# A nanobody against a helix-turn-helix domain protein

The target, a helix-turn-helix domain protein: MNYKEMMALRCAYNHGLKTAETRAAACLYVKLRRAGLLEQLKAQQETPAPTARKKISERANPSDVNQLVNWMTSKYGRQAALARQLGVSACLVERVKNTGTCTQETLSRLKTAQQNIIKLEKKNENKRKRV

The starting nanobody, numbered sequentially along its chain: QVQLQESGGGLVQPGGSLRLSCAASGSLYNILAIGWYRQVPGKERELVATITSSGTTLFADSARGRFTISRGNAKNTVYLQMNNLKPEDTAVYYCWSIGYDDYYDETWGQGTQVTVSS

Backbone model:
């Protein structure tokens, strides 16, 4: 878990998404803060990037977002896997699930993560068939 | 439940080295961080070093430059290499992990004594 992943999951925990994963990330945050290690973790992950200039982000097509949400909710664990693959907060993924809306940039990132998860699921399914 | 098994503690002279090992076993769950605390009698446990699931290593100021932490090839074992040991490093060292399966789980080992004495 890197700094961005931890902070995203902690954000989701603080906003009421109380899962085992978000609670564990929130607790890890407290442990590292008490030890004075948060800045060390942040520095090791982040390089100074140019300040990104905002661009008007278009909303993704609602039908495309709904297809992703249906896929995400059709199998246990996919929502948490999406958050982990992207390094985004579970708060963002939960909001997309509940609202059916996100930016096109967010949808593109979610679709890339979806493909990685599908590959992993196919690999695990093949292992089960070898009996 | 994860179980943590420490090994590698013992008696060493100042300036010496020790390598502590921690093997995680039992139900394999999502470990977010695994590392080492130490406790001097009469004091609270302090985090010495930890490695996160992304491979980031973090060290308390007292350990920086002298200790290293690494994962084994199977990623279920964590090593603490302690070099240039000082009498102040004398403590019980605990392997520690934080992670989850269906529930949040924080796990501690039983501890291993490290004694640095001339």
């Amino acid at each position: 878990m890197n700094y961005k992943e931890m902070m995203a999951l902690r954000c989701a925990y603080n906003h009421g998404l109380k899962t085992a994963e978000t609670r564990a990330a929130a607790c890890l945050y407290v442990k590292l803060r008490r030890a004075g290690l948060l800045e060390q973790l942040k520095a090791q992950q982040e390089t100074p990037a140019p300040t990104a200039r905002k661009k008007i982000s278009e909303r993704a097509n609602p039908s495309d977002v709904n297809q992703l949400v249906n896929w995400m909710t059709s199998k246990y664990g996919r929502q948490a896997a999406l958050a982990r693959q992207l390094g985004v907060s579970a708060c963002l993924v939960e909001r997309v699930k509940n609202t059916g809306t996100c930016t096109q940039e967010t949808l593109s990132r979610l679709k890339t993560a979806q493909q990685n998860i599908i590959k992993l699921e196919k690999k695990n399914e093949n292992k089960r068939k070898r009996v | 439940q994860v179980q943590l098994q420490e090994s590698g503690g013992g008696l060493v002279q100042p300036g010496g080295s020790l390598r502590l090992s921690c093997a995680a076993s039992g139900s394999l769950y999502n470990i977010l961080a695994i590392g080492w605390y130490r406790q001097v009698p009469g004091k609270e446990r302090e985090l010495v070093a930890t490695i996160t699931s992304s491979g980031t290593t973090l060290f308390a100021d007292s350990a920086r430059g002298r200790f290293t932490i690494s994962r084994g090839n199977a990623k279920n074992t964590v090593y603490l290499q302690m070099n240039n040991l000082k009498p102040e490093d004398t403590a019980v060292y605990y392997c520690w992990s934080i992670g989850y399966d269906d529930y949040y789980d924080e796990t501690w080992g039983q501890g291993t004594q490290v004694t640095v004495s001339s």

No binder here was made or assayed; all structures and effects on binding are predictions.

## Side chains of CDR2 and CDR3

When S54H was put into the binder's CDR2, predicted affinity held about level. Neither the starting nanobody nor this mutant could be placed reliably on the target, and the start remained the working design.

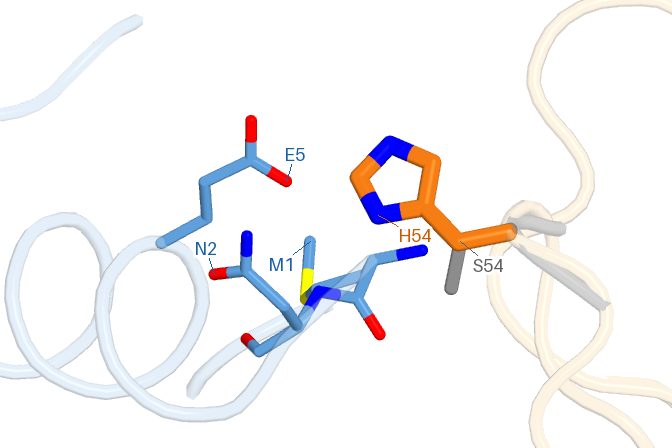
S54H with target M1, N2 and E5, the old binder overlaid on the new pose, showing the old side chain in gray, the new in orange and target residues in blue. Each close-up shows one of several predicted models, with close polar atoms joined by dashes; the text goes by what most predictions agree on, which may be fewer bonds.

The pairing of F59Y in CDR2 with E106F in CDR3 was computed to be unfavorable for binding. It added a hydroxyl and removed a negative charge, but without a dependable pose neither could be tied to the loss.

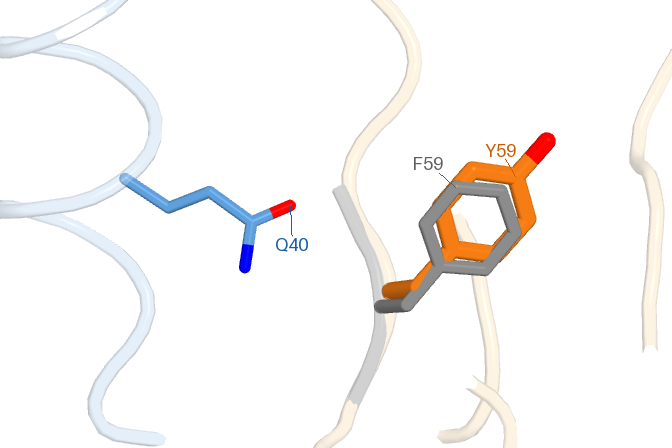
F59Y with target Q40.

With Y100K and E106D introduced into CDR3, predicted affinity fell. A ring had become a flexible cation and an acid had been shortened, but the binding mode stayed uncertain.

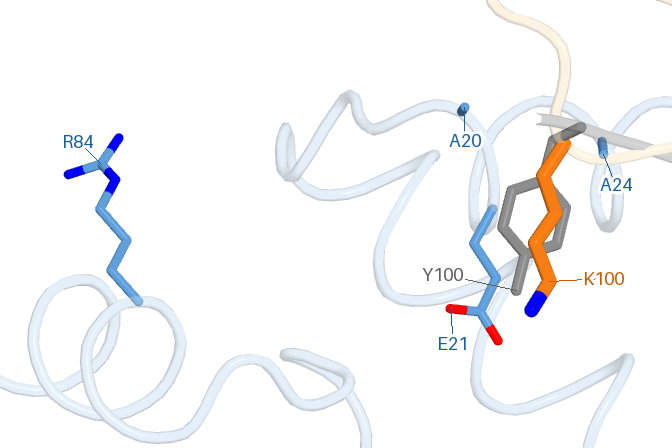
Y100K with target A20, E21, A24 and R84.

When L58N in CDR2 was combined with Y100V, modelled affinity dropped. Both replacements reduced nonpolar surface, though there was again no trustworthy complex to explain the result.

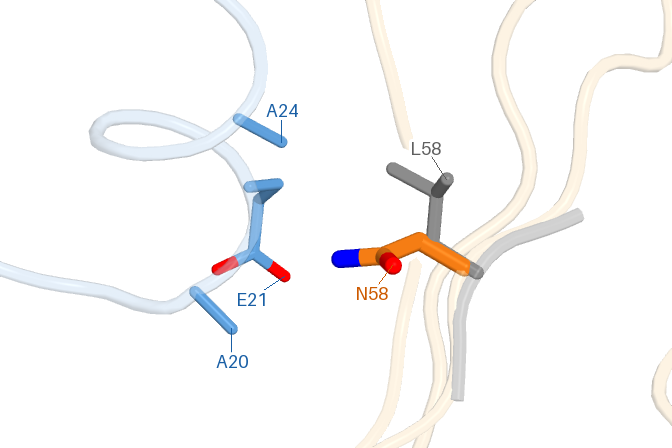
L58N with target A20, E21 and A24, the old binder overlaid on the new pose.

## CDR2 positions 54 to 57

The predicted effect of T56N was strongly favorable. The nanobody now took a well-defined pose, with N56 resting against target L41 and Q44 and hydrogen-bonded to Q44. An asparagine amide reaches farther than a threonine hydroxyl and can both donate and accept hydrogen bonds, which may have suited the glutamine. This mutant became the working design.

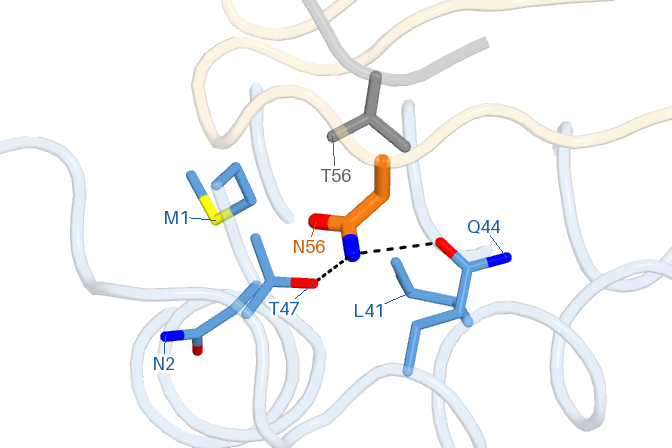
T56N with target M1, N2, L41, Q44 and T47.

With N56H and T57A introduced, computed affinity fell sharply. H56 kept the contacts of N56 and also reached target N2 and A49, while position 57 retained its backbone hydrogen bond to Q44. Farther off, binder Y104 left target R23, A24 and C27, and binder D105 formed a salt bridge with R23. The larger ring may have changed how the nanobody sat, but the local contacts did not explain the loss, and neither replacement was tried alone.

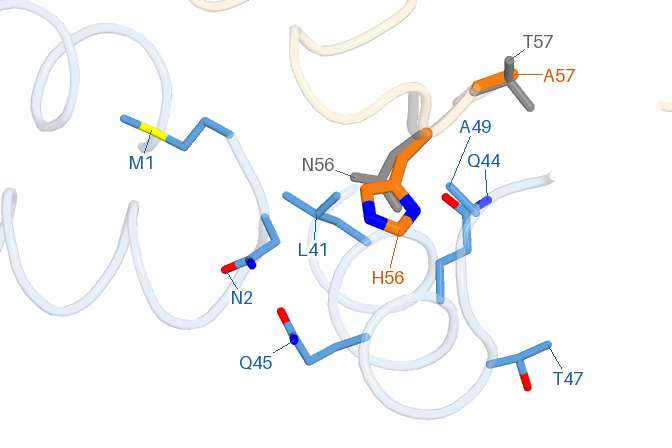
N56H and T57A with target M1, N2, L41, Q44, Q45, T47 and A49, the old binder overlaid on the new pose.

When S54D was put in, predicted affinity declined. Serine had lain against target M1 and N2 and hydrogen-bonded to their backbone. Aspartate kept that bonding but no longer packed on N2, and it brought a negative charge close to target E5, making repulsion a likely cause. Binder N56 and Y100 also lost their hydrogen bonds to target Q44 and E21, and Y104 its contact with R23.

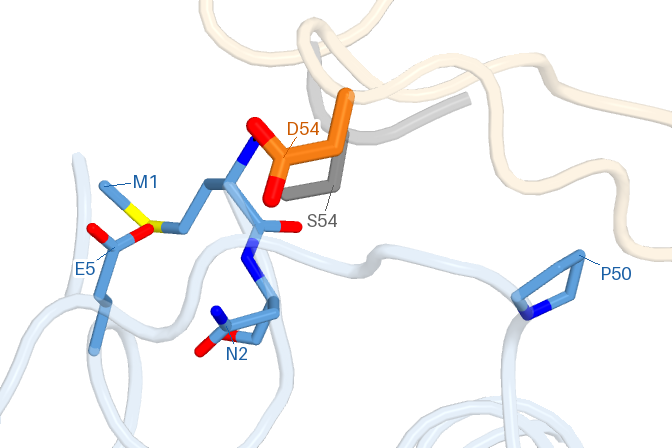
S54D with target M1, N2, E5 and P50.

S54R together with T57K was predicted to favor binding. R54 gave up the serine's hydrogen bonds to the target backbone but lay along M1, N2 and E5, forming a salt bridge with E5. K57 simply kept the backbone bond to Q44. Given the aspartate result, charge pairing with E5 was the likelier source of the gain, although it was not isolated. Both replacements entered the working design.

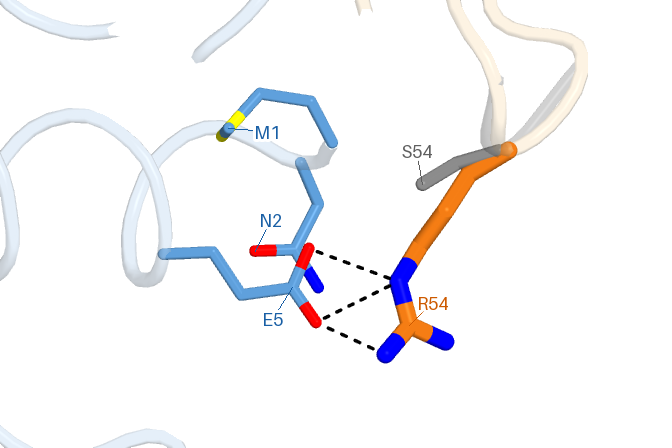
S54R with target M1, N2 and E5, the old binder overlaid on the new pose.

## Across the three loops

With L28I in CDR1 and Y104I in CDR3 introduced, modelled affinity held steady. Binder position 28 had no lasting contact either way. Y104 had covered target R23, A24 and C27, whereas isoleucine stayed clear of them, and binder Y100 lost its E21 hydrogen bond and A24 contact. New contacts may have compensated: binder D105 paired with R23, and E106 settled against C27. The working design was unchanged.

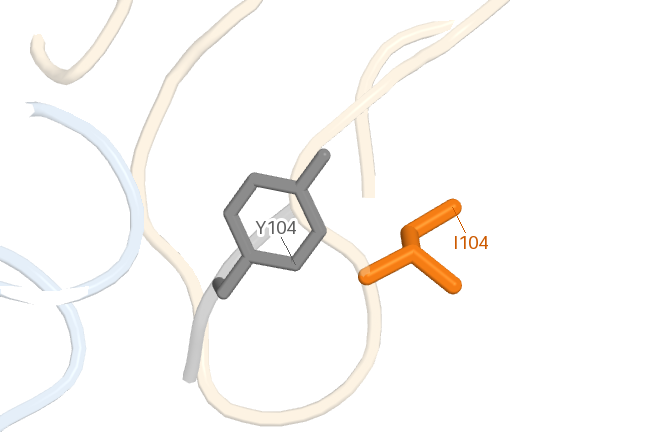
Y104I, the old binder overlaid on the new pose, with no target residue near enough to draw.

When S53P in CDR2 and Y103I in CDR3 were put in, predicted affinity dropped steeply. S53 had hydrogen-bonded to the backbone of target M1; proline only grazed M1, and neighboring binder T52 lost its own bond to that backbone. Position 103 merely brushed target A20 before and after. Suspicion therefore fell on the proline, which lacks a hydrogen-bond donor and constrains the loop.

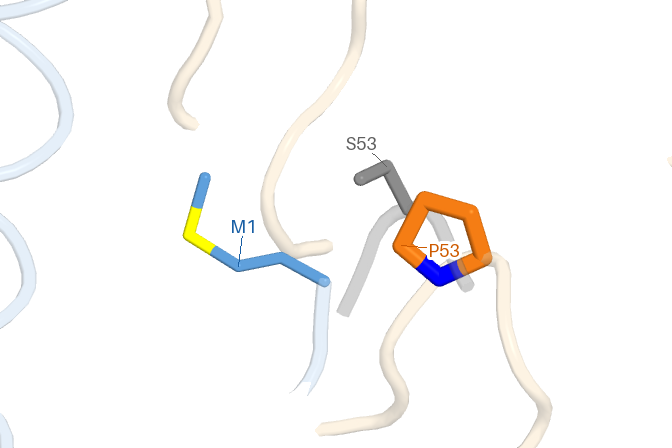
S53P with target M1.

The computed effect of R54P with F59Y was strongly unfavorable. P54 touched only target M1, forfeiting N2 and the E5 salt bridge. Binder T52 again lost its bond to M1, and binder L32 parted from target A25. Since Y59 preserved the backbone hydrogen bond that F59 had made to target Q40, the lost charge and stiffened loop at 54 seemed the more probable causes.

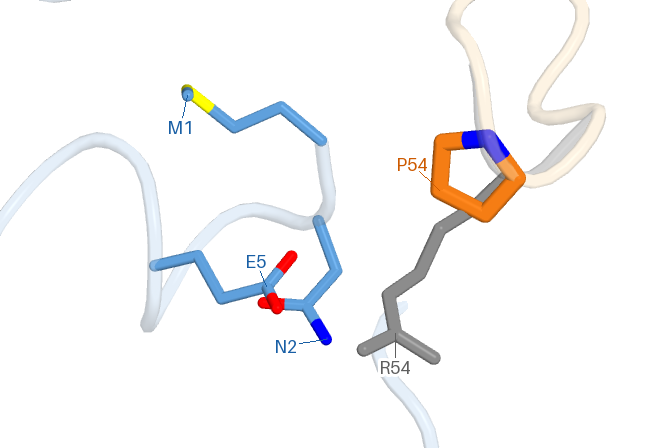
R54P with target M1, N2 and E5.

## CDR3 and the target's helical face

With D102N and Y104I introduced, predicted affinity stayed about the same. D102 had only skimmed target A20, and neither new side chain engaged the target steadily. The pose shifted, and binder L32 lost target A25 while Y100 lost its bond to E21. Nothing visibly replaced these contacts, so the structure did not explain the tolerance. Neither replacement was kept.

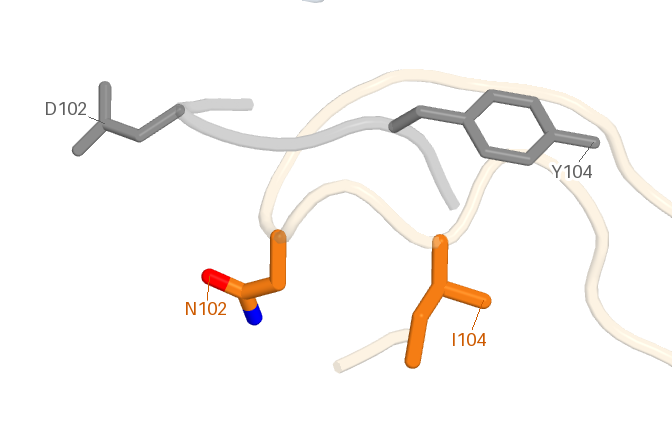
Y104I and D102N, the old binder overlaid on the new pose, with no target residue near enough to draw.

When Y100A and Y104G were put in, modelled affinity held. A100 still touched target A20 and E21 but lacked the tyrosine's A24 contact and E21 hydrogen bond, and G104 made no steady contact. In a shifted pose, binder D105 moved against R23 and A24 and formed a salt bridge with R23, perhaps offsetting the removal of both rings. The working design kept its tyrosines.

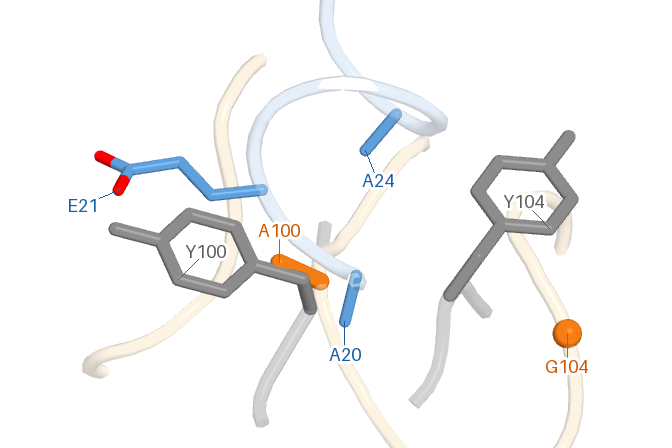
Y100A and Y104G with target A20, E21 and A24, the old binder overlaid on the new pose.

On its own, Y104I was predicted to be neutral for binding. The ring's packing on target R23, A24 and C27 disappeared, while binder D105 paired with R23 and E106 reached C27. Y104 thus appeared dispensable in this setting, though the replacement was not adopted.

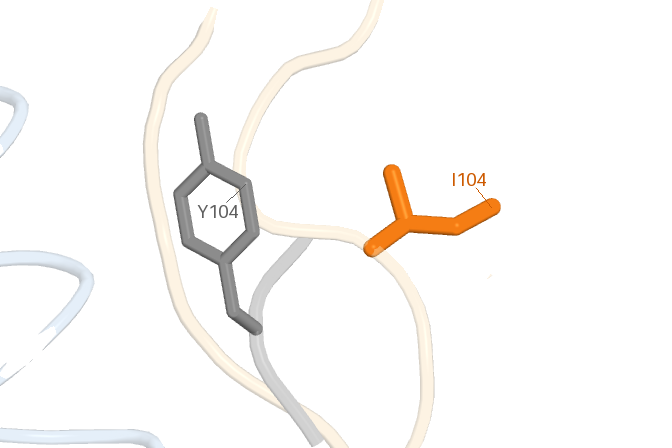
Y104I, the old binder overlaid on the new pose, with no target residue near enough to draw.

With Y100P and E106F introduced, computed affinity fell a long way. P100 retained target A20 and E21 but lost A24 and the hydrogen bond, and F106 merely leaned on target K31, where glutamate had made a salt bridge. Binder I98 picked up A24, but Y104 came away from the helix. Either the rigid proline or the missing charge pair could have been responsible.

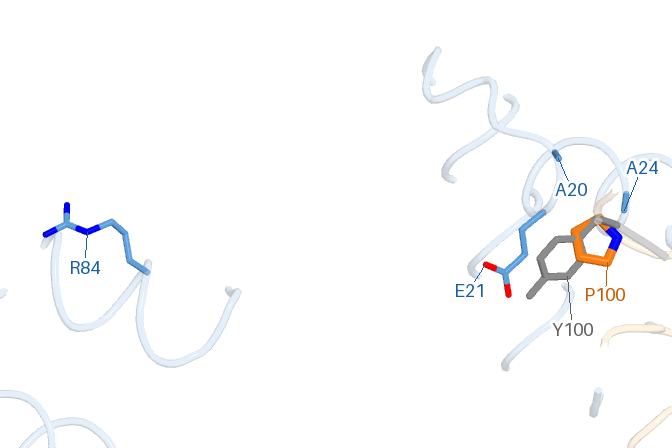
Y100P with target A20, E21, A24 and R84.

When Y103E and D105I were put in, predicted affinity rose. The contacts offered no explanation: position 103 still only brushed target A20, and neither residue at 105 had a steady partner. An effect on loop shape or charge placement was possible. The pair was carried into the working design.

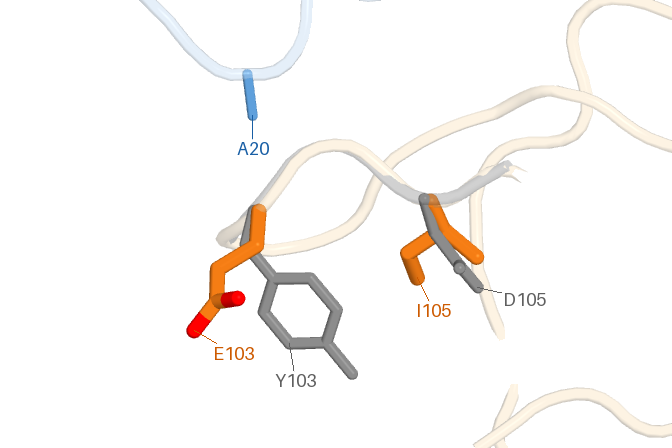
Y103E and D105I with target A20.

The predicted effect of Y100L was strongly unfavorable. Leucine touched target A20 and E21 but lost A24 and could not hydrogen-bond to E21. The pose shifted: binder I98 gained A24 and D102 bonded to the backbone of A20, while L58 lost target L37 and Y104 lost R23 and A24. Alanine had been tolerated here alongside Y104G, so the missing hydrogen bond was probably not the whole cause. Leucine's shape may have fitted poorly, and D105 was no longer available to pair with R23.

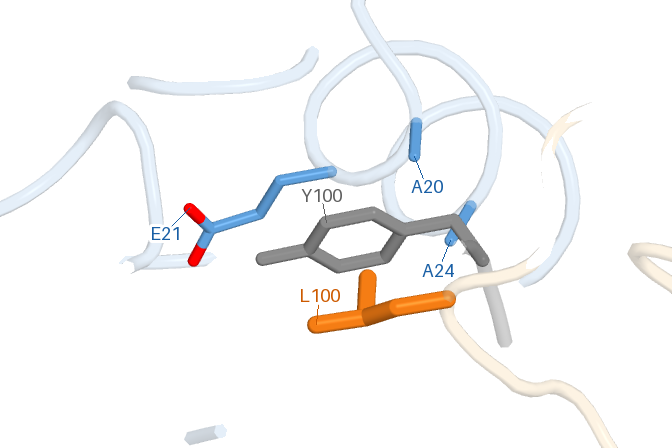
Y100L with target A20, E21 and A24.

## What the target wants from a binder

The best design carried S54R, T56N, T57K, Y103E and D105I. It had a confidently modelled interface and was predicted to bind far better than the start.

Its sequence: QVQLQESGGGLVQPGGSLRLSCAASGSLYNILAIGWYRQVPGKERELVATITSRGNKLFADSARGRFTISRGNAKNTVYLQMNNLKPEDTAVYYCWSIGYDDEYIETWGQGTQVTVSS

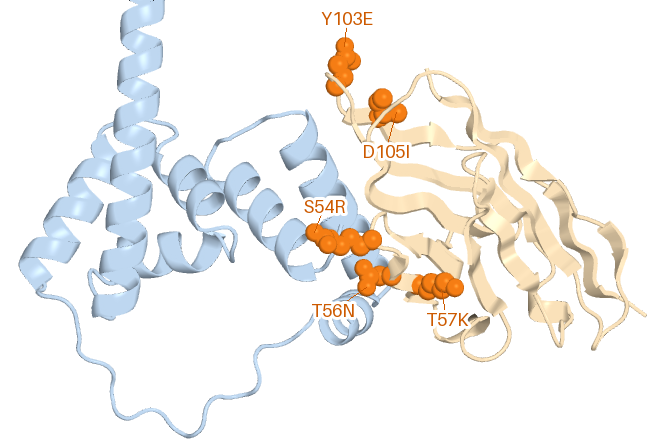
The whole final complex, with the target in pale blue, the binder in pale orange and side chains that differ from the start as orange spheres.

The predictions favored a polar CDR2: asparagine at 56 against target L41 and Q44, arginine at 54 opposite E5, and the hydroxyl-bearing T52 and S53 at the backbone of M1. Positions 57 and 59 bonded to target Q44 and Q40 through backbone atoms, so those contacts specified no particular side chain.

Nonpolar packing came from binder L58 on target L32, L37, Q40 and L41, and from framework L47 on A35 and L37. Binder L32 covered target M1, A24 and A25, binder A33 and I98 met target L28, and W96 lay against K31. Of these binder residues only L58 was varied, and only before a pose was established.

In CDR3, the predictions favored keeping tyrosine at 100 over target A20, E21 and A24, and glutamate at 106 opposite K31, although 106 was never changed alone. Y104 was replaceable while D105 was present, and E103 with I105 helped for reasons that remained unclear.

The models argued against an acid at 54 and leucine at 100. On the evidence of paired replacements only, they also disfavored proline at 53, 54 or 100, phenylalanine at 106, and histidine at 56 with alanine at 57.